# Mutations in a minibinder against a mycobacterial hydrolase

The target was a hydrolase from *Mycobacterium*.

Target sequence: MLCFTGAPLTHDLCVHGNPVVELVHSSDNPYVDVFVRVSEVDAKGRSRNVSDGYRRLGDAPELVRVELDAIAHRFRADSRIRVLIAGSWFPRYARNLGTPEPILTGRQLKPATHAVHFGRSRLLLPVG

Starting minibinder sequence: GILIIPFEEVEEFEVELNGKTYFVMKPNVIEYYEEDDGNRTLVRVKIYKNVYDKETDELVKQIVLFEVEYEQ

Predicted structure:
Amino acid sequence: MLCFTGAPLTHDLCVHGNPVVELVHSSDNPYVDVFVRVSEVDAKGRSRNVSDGYRRLGDAPELVRVELDAIAHRFRADSRIRVLIAGSWFPRYARNLGTPEPILTGRQLKPATHAVHFGRSRLLLPVG
Amino acid sequence: GILIIPFEEVEEFEVELNGKTYFVMKPNVIEYYEEDDGNRTLVRVKIYKNVYDKETDELVKQIVLFEVEYEQ
């Protein structure tokens, strides 16, 4: 499970539409399951789920786009935006998040290396 | 409009592995390896930063920030 939390917002942020995560990924296994959750973390550190997205690919490109459920949500000033990423490279952690468990196949049972390139990955929020 | 938040601009990056949470500052790549033989699972996680030549865009160095290996 991969989790990152942004800095406290300096003002309210109104999001309306589908958030998107663009994840730069490489693997010696083309089978990719990706779960993404966006949350708001208040000033007391309490997390509230805002949107989820899931994508399964059998021939994953290097750029994996995960569209999250459409929302109309106001992130409050002093709160933080948190993004959680889980997938076939973290199957146990995906189960712990209440997401669909990845279906294990012969390919998924083979030794596999997955690399996530955070320096080239991003979150896109429809604002305004 | 579209607000773009690059992952590398975040203050805190957390990795949860085998029930333990680690904080990593500005990782570039997380590499996950898993081998399951039906009896046990070997897991290796490596978190590193790739350093590229700005003019040629070629990888010149990897700096390992964190590495763990465990069996289940």
């Amino acid at each position: 499970m991969l989790c990152f939390t942004g800095a406290p917002l300096t003002h309210d942020l109104c999001v309306h539409g589908n958030p998107v995560v663009e994840l730069v990924h490489s693997s010696d296994n083309p089978y990719v399951d990706v779960f993404v959750r966006v949350s708001e973390v208040d000033a007391k550190g309490r997390s509230r789920n805002v949107s989820d997205g899931y994508r399964r690919l059998g021939d994953a490109p290097e750029l994996v786009r995960v569209e999250l459920d459409a929302i109309a949500h106001r992130f409050r000033a002093d709160s933080r935006i948190r993004v959680l990423i889980a997938g076939s490279w973290f199957p146990r952690y995906a189960r712990n998040l209440g997401t669909p468990e990845p279906i294990l196949t012969g390919r998924q049972l083979k030794p596999a290396t997955h690399a996530v390139h955070f320096g080239r990955s991003r979150l896109l929020l429809p604002v305004g | 409009g579209i607000l773009i938040i690059p992952f590398e601009e975040v203050e805190e990056f957390e990795v949860e592995l085998n029930g333990k949470t680690y904080f990593v500052m500005k990782p570039n790549v997380i590499e996950y390896y898993e081998e399951d033989d039906g009896n046990r699972t070997l897991v290796r996680v490596k978190i590193y930063k790739n350093v590229y030549d700005k003019e040629t865009d070629e990888l010149v160095k990897q700096i390992v920030l964190f590495e763990v290996e465990y069996e289940q």

All structures and effects on binding described here were computational predictions rather than measurements.

## Phe13Leu

Predicted binding was essentially unchanged by Phe13Leu, and the starting design was retained. In the binder's second strand, Phe13 lay against target Leu2, Phe4 and Phe118. Leucine lost the Leu2 contact but still reached both phenylalanines, suggesting that a smaller hydrophobic side chain sufficed.

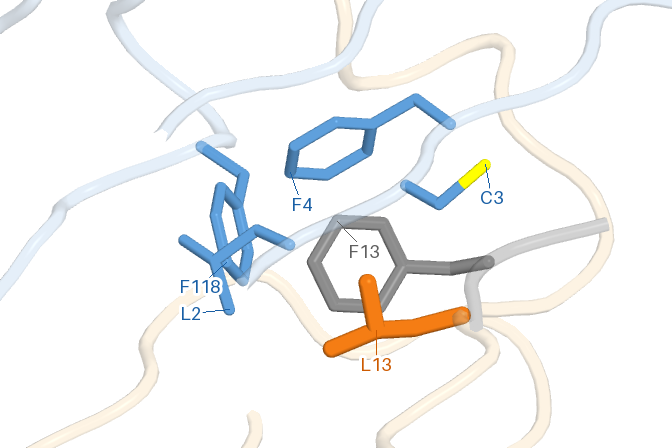
Binder mutation Phe13Leu, with the old side chain in gray, the new one in orange, and target Leu2, Cys3, Phe4 and Phe118 in blue. Dashes in these pictures mark polar contacts in a single prediction; some don't hold up in repeat predictions, and the text doesn't count them.

## Glu8Tyr/Glu14Ala/Tyr32Arg

Glu8Tyr/Glu14Ala/Tyr32Arg was predicted to weaken binding and was discarded. Beforehand, binder loop residue Glu8 touched target Gly119, and binder Glu14 made a backbone hydrogen bond with target Cys3. Tyr32, in the binder's fourth strand, rested against target Trp89 and Phe90. Arginine may have suited that aromatic surface poorly, but the candidate could not be placed reliably on the target, and no mutation was tested separately.

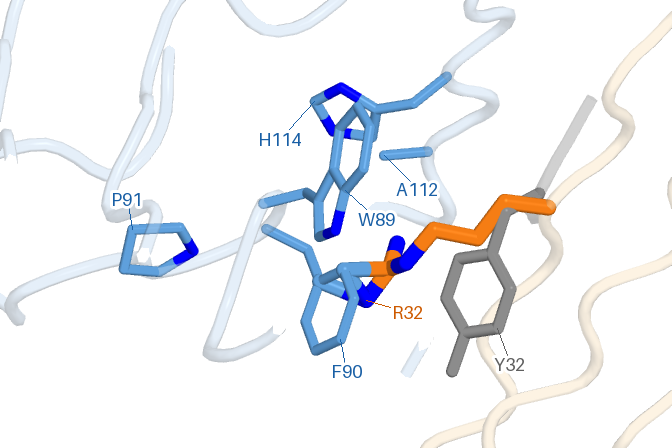
Binder mutation Tyr32Arg with target Trp89, Phe90, Pro91 and His114.

## Glu34Ser

Glu34Ser improved predicted binding and gave the best design so far. At this fourth-strand position, both residues made the same backbone hydrogen bond with target Ala112, so the local contacts did not explain the gain. Elsewhere, binder Phe7 reached target Val83, while target Arg120 gained packing from binder Tyr52 and a salt bridge with binder Asp57.

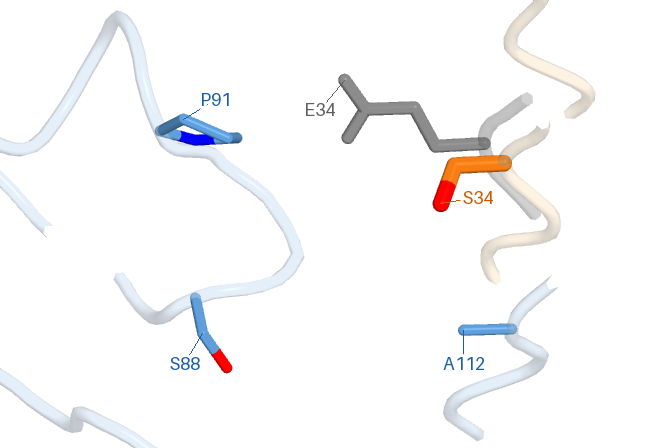
Binder mutation Glu34Ser with target Ser88, Pro91 and Ala112.

## Asp36Pro

Asp36Pro had no appreciable effect on predicted binding and was not adopted. Further along the binder's fourth strand, Asp36 only grazed target Leu109, whereas the proline ring lay against target Leu109, Lys110 and Pro111. The broader contact brought no evident advantage in this design.

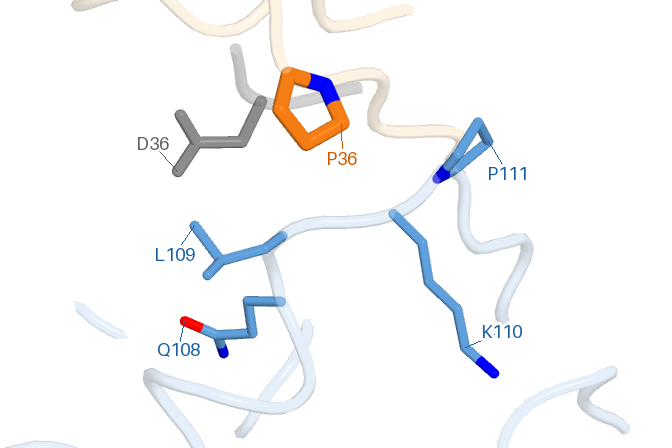
Binder mutation Asp36Pro with target Gln108, Leu109, Lys110 and Pro111.

## Phe7Leu/Val10Met/Glu11Asp

Phe7Leu/Val10Met/Glu11Asp was expected to enhance affinity, and all three mutations were carried forward. In the loop after the binder's first strand, Phe7 had covered a broad hydrophobic site that included target Phe4, Val21, Val83, Ile85, Phe118 and Leu123. Leucine contacted only target Phe4, Ser121 and Arg122, keeping the backbone hydrogen bond with Ser121.

Binder Met10 extended beyond target Phe4, valine's sole partner, to Thr5, Gly6 and Val83. At the start of the second strand, binder Asp11 kept the backbone bond with target Thr5 and lay against Gly6 and Ala7, but lacked glutamate's salt bridge with target Arg80. The longer methionine may have compensated for the smaller leucine, although their contributions were not separated.

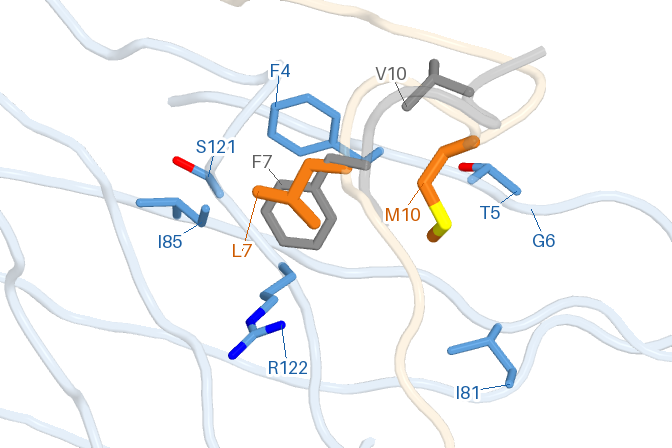
Binder mutations Phe7Leu and Val10Met with target Phe4, Thr5, Gly6, Ser121 and Arg122.

## Leu3Met

With Leu3Met, predicted binding stayed about the same, so leucine was retained. In the binder's first strand, methionine preserved the contacts with target Leu13 and Val127 and the backbone hydrogen bond with target Leu125. Packing against Leu125 was lost, apparently at little cost.

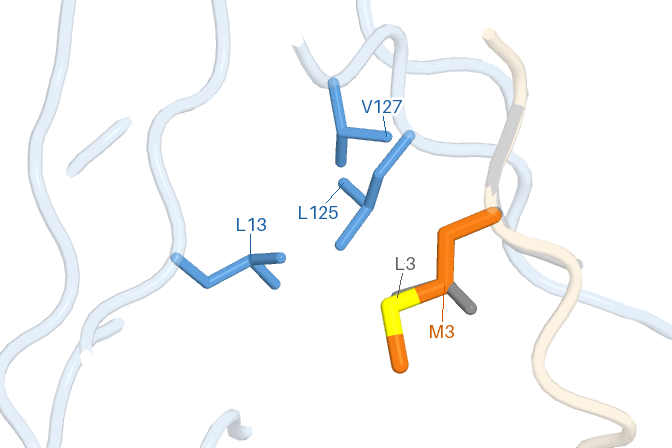
Binder mutation Leu3Met with target Leu13, Leu125 and Val127.

## Asp37Ile

The Asp37Ile candidate showed unchanged predicted binding and was set aside. Neither residue at this fourth-strand position made a persistent contact with the target, which probably explained why exchanging a charge for a hydrophobic group mattered so little.

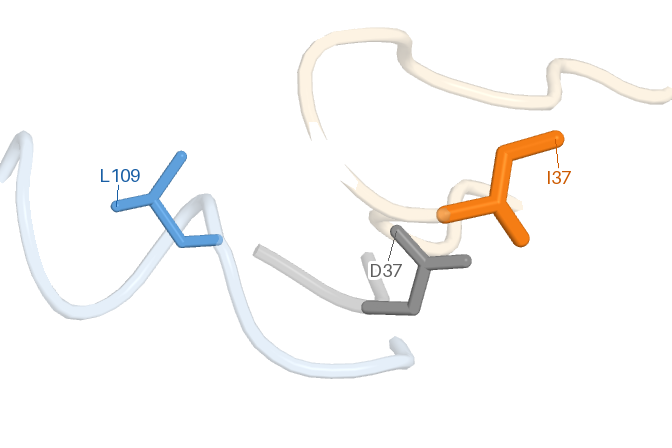
Binder mutation Asp37Ile with target Leu109.

## Phe13Asn/Tyr32Val/Ser34Thr

Phe13Asn/Tyr32Val/Ser34Thr reduced predicted binding and was not kept. Binder Asn13 still touched target Phe4 but no longer reached Leu2 or Phe118. Binder Val32 retained target Trp89 and the backbone bond with His114 while losing Phe90, and binder Thr34 bonded to target Ala112 as serine had. Removing two aromatic rings from hydrophobic surfaces was a plausible cause, though the loss could not be assigned to one mutation.

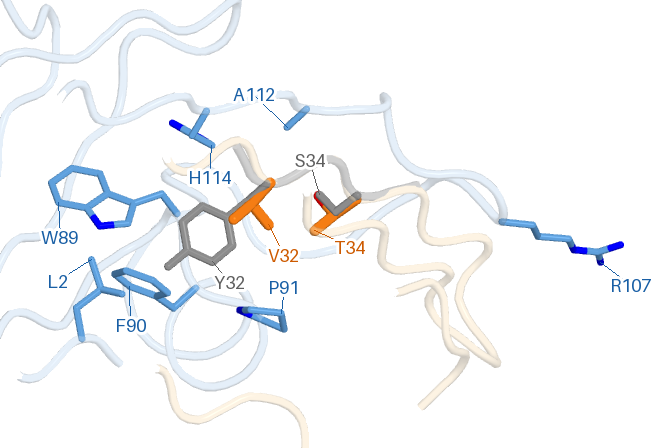
Binder mutations Tyr32Val and Ser34Thr with target Trp89, Phe90, Ala112 and His114.

## Asp36Pro after Phe7Leu/Val10Met/Glu11Asp

Introduced again into the best design so far, Asp36Pro was predicted to strengthen binding and was adopted. Aspartate had contacted target Leu109, and proline once more added Lys110 and Pro111. Its rigid, nonpolar ring may have suited this target loop. However, the same contacts had earlier accompanied a neutral result, so the benefit appeared to depend on the rest of the binder.

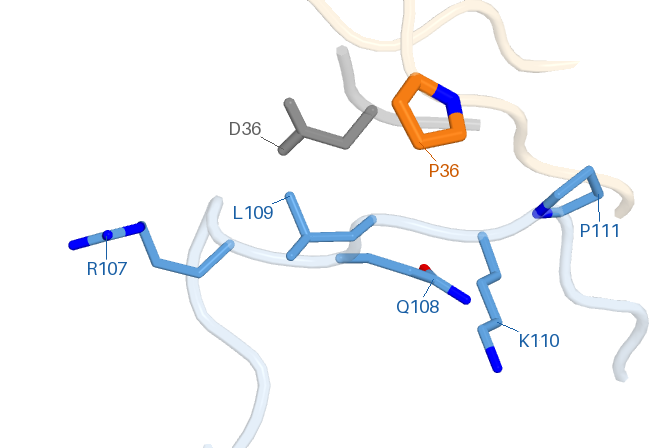
Binder mutation Asp36Pro with target Arg107 through Pro111.

## Val15Trp/Glu31Tyr/Ser34Lys

Val15Trp/Glu31Tyr/Ser34Lys greatly reduced predicted binding and was rejected. In the best design so far, binder Val15 in the second strand touched target Leu2. In the fourth strand, binder Glu31 contacted target Thr113, and binder Ser34 bonded to the backbone of target Ala112. The larger side chains may have crowded these strands, but no reliable bound arrangement emerged to show this.

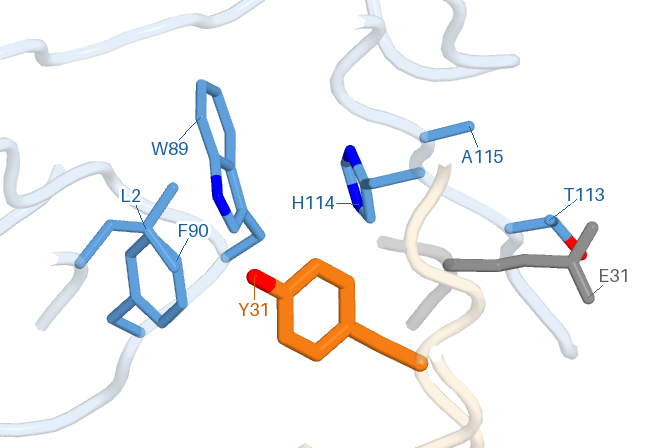
Binder mutation Glu31Tyr, superimposed on the earlier design's pose, with target Thr113, His114 and Ala115.

## Val15Glu

Val15Glu was expected to reduce affinity sharply, and valine was retained. Glutamate formed a hydrogen bond to the backbone of target Met1 but gave up the packing against target Leu2. The new bond probably could not repay the cost of placing a charge beside a hydrophobic surface.

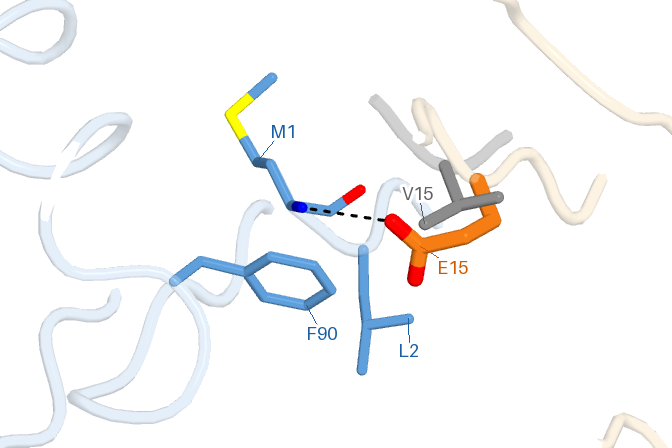
Binder mutation Val15Glu with target Met1, Leu2 and Phe90.

## Leu3Ile/Pro6Glu/Ile30Ala

With Leu3Ile/Pro6Glu/Ile30Ala, predicted binding improved, and this candidate became the best design so far. In the first strand, binder Ile3 kept its contact with target Val127 and its backbone bond with Leu125, but stopped packing against target Leu13 and Leu125. Binder Glu6, like proline, only brushed target Ser121 and Arg122. In the fourth strand, binder Ala30 lost packing against target Val116 while keeping the backbone bond to it and the contacts with target Leu2 and Phe118.

Elsewhere, binder Val15 shifted from target Leu2 to Phe90, binder Glu16 gained contact with target Met1, and the backbone of binder Asn18 bonded to target Tyr93. Since the mutated residues gained no contacts themselves, the benefit may have come from an adjustment of the wider interface.

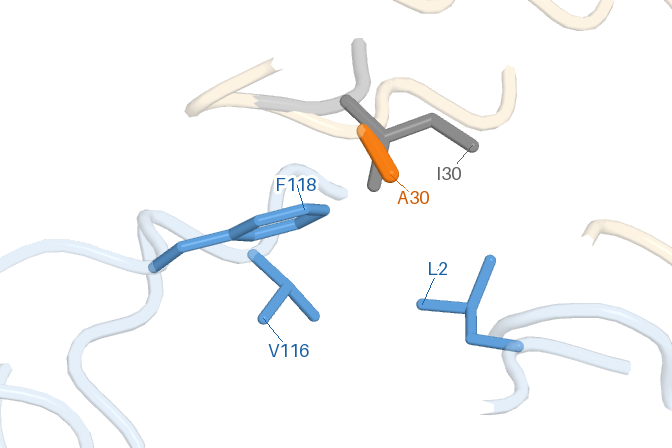
Binder mutation Ile30Ala with target Leu2, Val116 and Phe118.

## Ala30Glu

Ala30Glu was predicted to weaken binding severely and was discarded. Alanine had faced target Leu2 and Phe118 and made a backbone bond with Val116. The candidate's position on the target was too uncertain to assign new contacts, but burial of a carboxylate among these nonpolar residues was a likely cause.

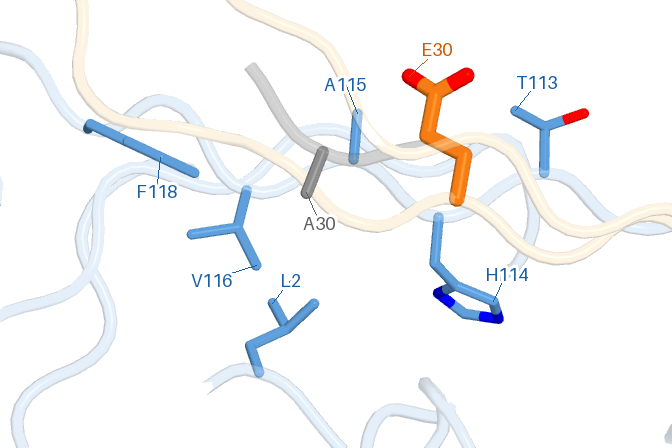
Binder mutation Ala30Glu, superimposed on the earlier design's pose, with target Leu2, Val116 and Phe118.

## Leu7Gln

Leu7Gln caused a large reduction in predicted binding, so leucine stayed. Glutamine touched target Phe118 but lost leucine's packing against target Phe4 and Ser121, along with the backbone bond to Ser121. As both phenylalanine and leucine had been accommodated in this binder loop, the polarity of the amide seemed more likely to be responsible than its size.

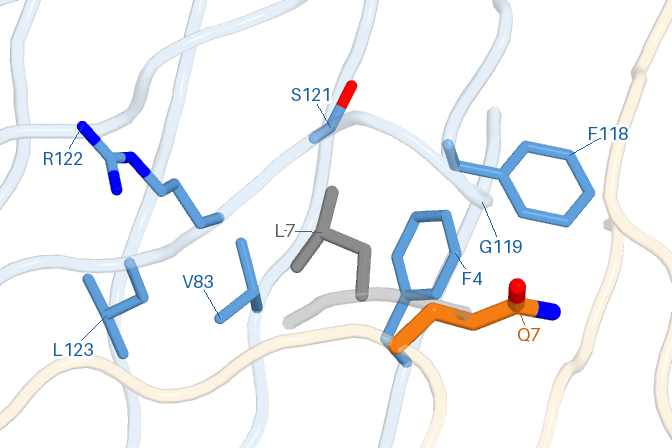
Binder mutation Leu7Gln with target Phe4, Val83, Phe118 and Ser121.

## Ile3Met/Glu8Val/Ala30Met

Ile3Met/Glu8Val/Ala30Met left predicted binding about where it was and was not carried forward. Binder Met3 added contact with target Leu13, while binder Val8 kept target Phe118 but lost Gly119. Binder Met30 retained alanine's contacts and also reached target Ile85. Meanwhile, binder Phe13 lost target Leu2 and Phe118, and binder Met10 lost target Val83, so the hydrophobic packing may simply have been redistributed.

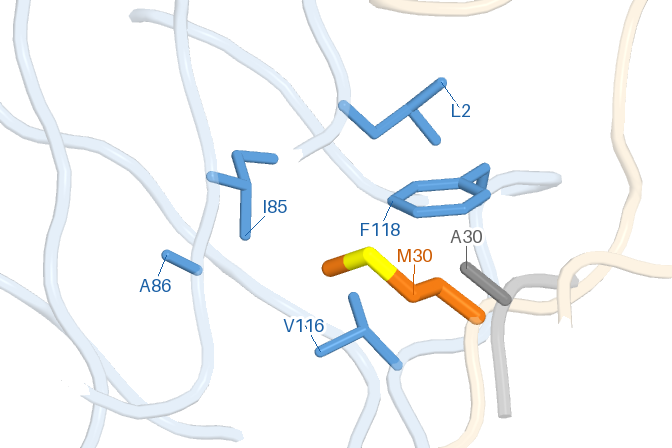
Binder mutation Ala30Met with target Leu2, Ile85, Val116 and Phe118.

## Ile3Met

On its own, Ile3Met made no clear difference to predicted binding, and isoleucine was retained. Methionine again reached target Leu13 while preserving the Val127 contact and the backbone bond with Leu125. Together with Leu3Met, this suggested that the position accepted several hydrophobic shapes.

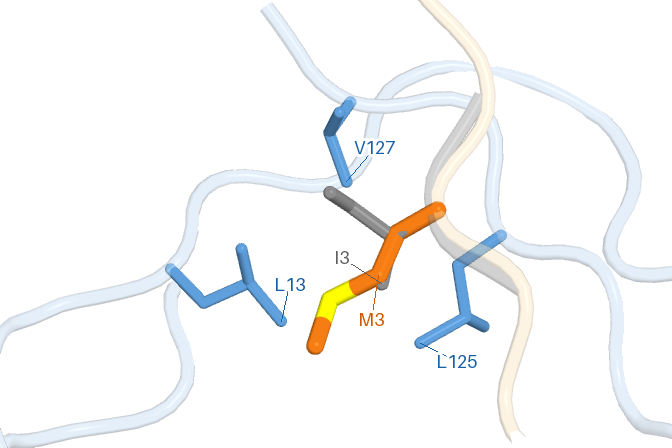
Binder mutation Ile3Met with target Leu13, Leu125 and Val127.

## Final design

The best design overall carried Leu3Ile/Pro6Glu/Phe7Leu/Val10Met/Glu11Asp/Ile30Ala/Glu34Ser/Asp36Pro. Its predicted binding was greatly improved over that of the starting design, and its interface was modelled with confidence.

Final sequence: GIIIIELEEMDEFEVELNGKTYFVMKPNVAEYYSEPDGNRTLVRVKIYKNVYDKETDELVKQIVLFEVEYEQ

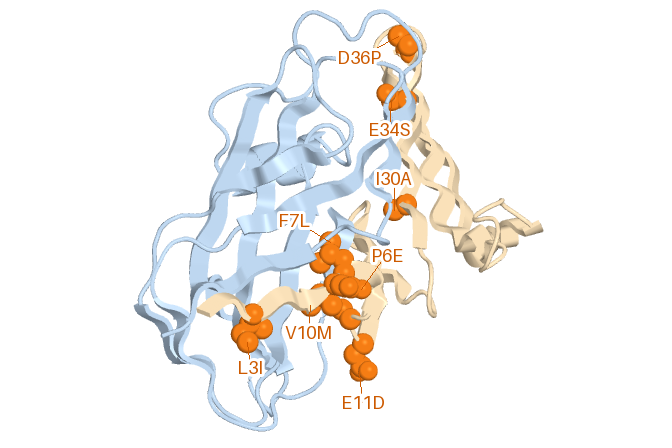
The final complex, with the target in pale blue, the binder in pale orange, and side chains that differ from the start as orange spheres.

## What the predictions favored

The predictions favored a binder that paired three strands with the target through backbone hydrogen bonds. Binder residues 1–7 ran along target Ser121–Val127, binder residues 11–16 along target Met1–Thr5, and binder residues 28–34 along target Ala112–Phe118.

Within that framework, nonpolar side chains were favored at binder positions 7, 10, 13, 15 and 30, facing target Leu2, Phe4, Val83, Phe90 and Phe118. Hydrophobic character appeared to matter more than bulk: position 3 accepted leucine, isoleucine or methionine, positions 7 and 13 phenylalanine or leucine, and position 30 isoleucine, alanine or methionine. Binder Tyr32 appeared to suit target Trp89 and Phe90, although it was only replaced alongside other mutations. Near the target's Leu109–Ala112 segment, serine was preferred to glutamate at binder position 34, and proline at 36 helped in one of two backgrounds.

The clearest feature to avoid was a polar or charged side chain at the hydrophobic contacts, since Leu7Gln, Val15Glu and Ala30Glu each greatly reduced predicted binding on their own. The predictions also disfavored removing the aromatic rings at binder positions 13 and 32 together, or enlarging positions 15, 31 and 34 together, though that evidence came only from combined mutations.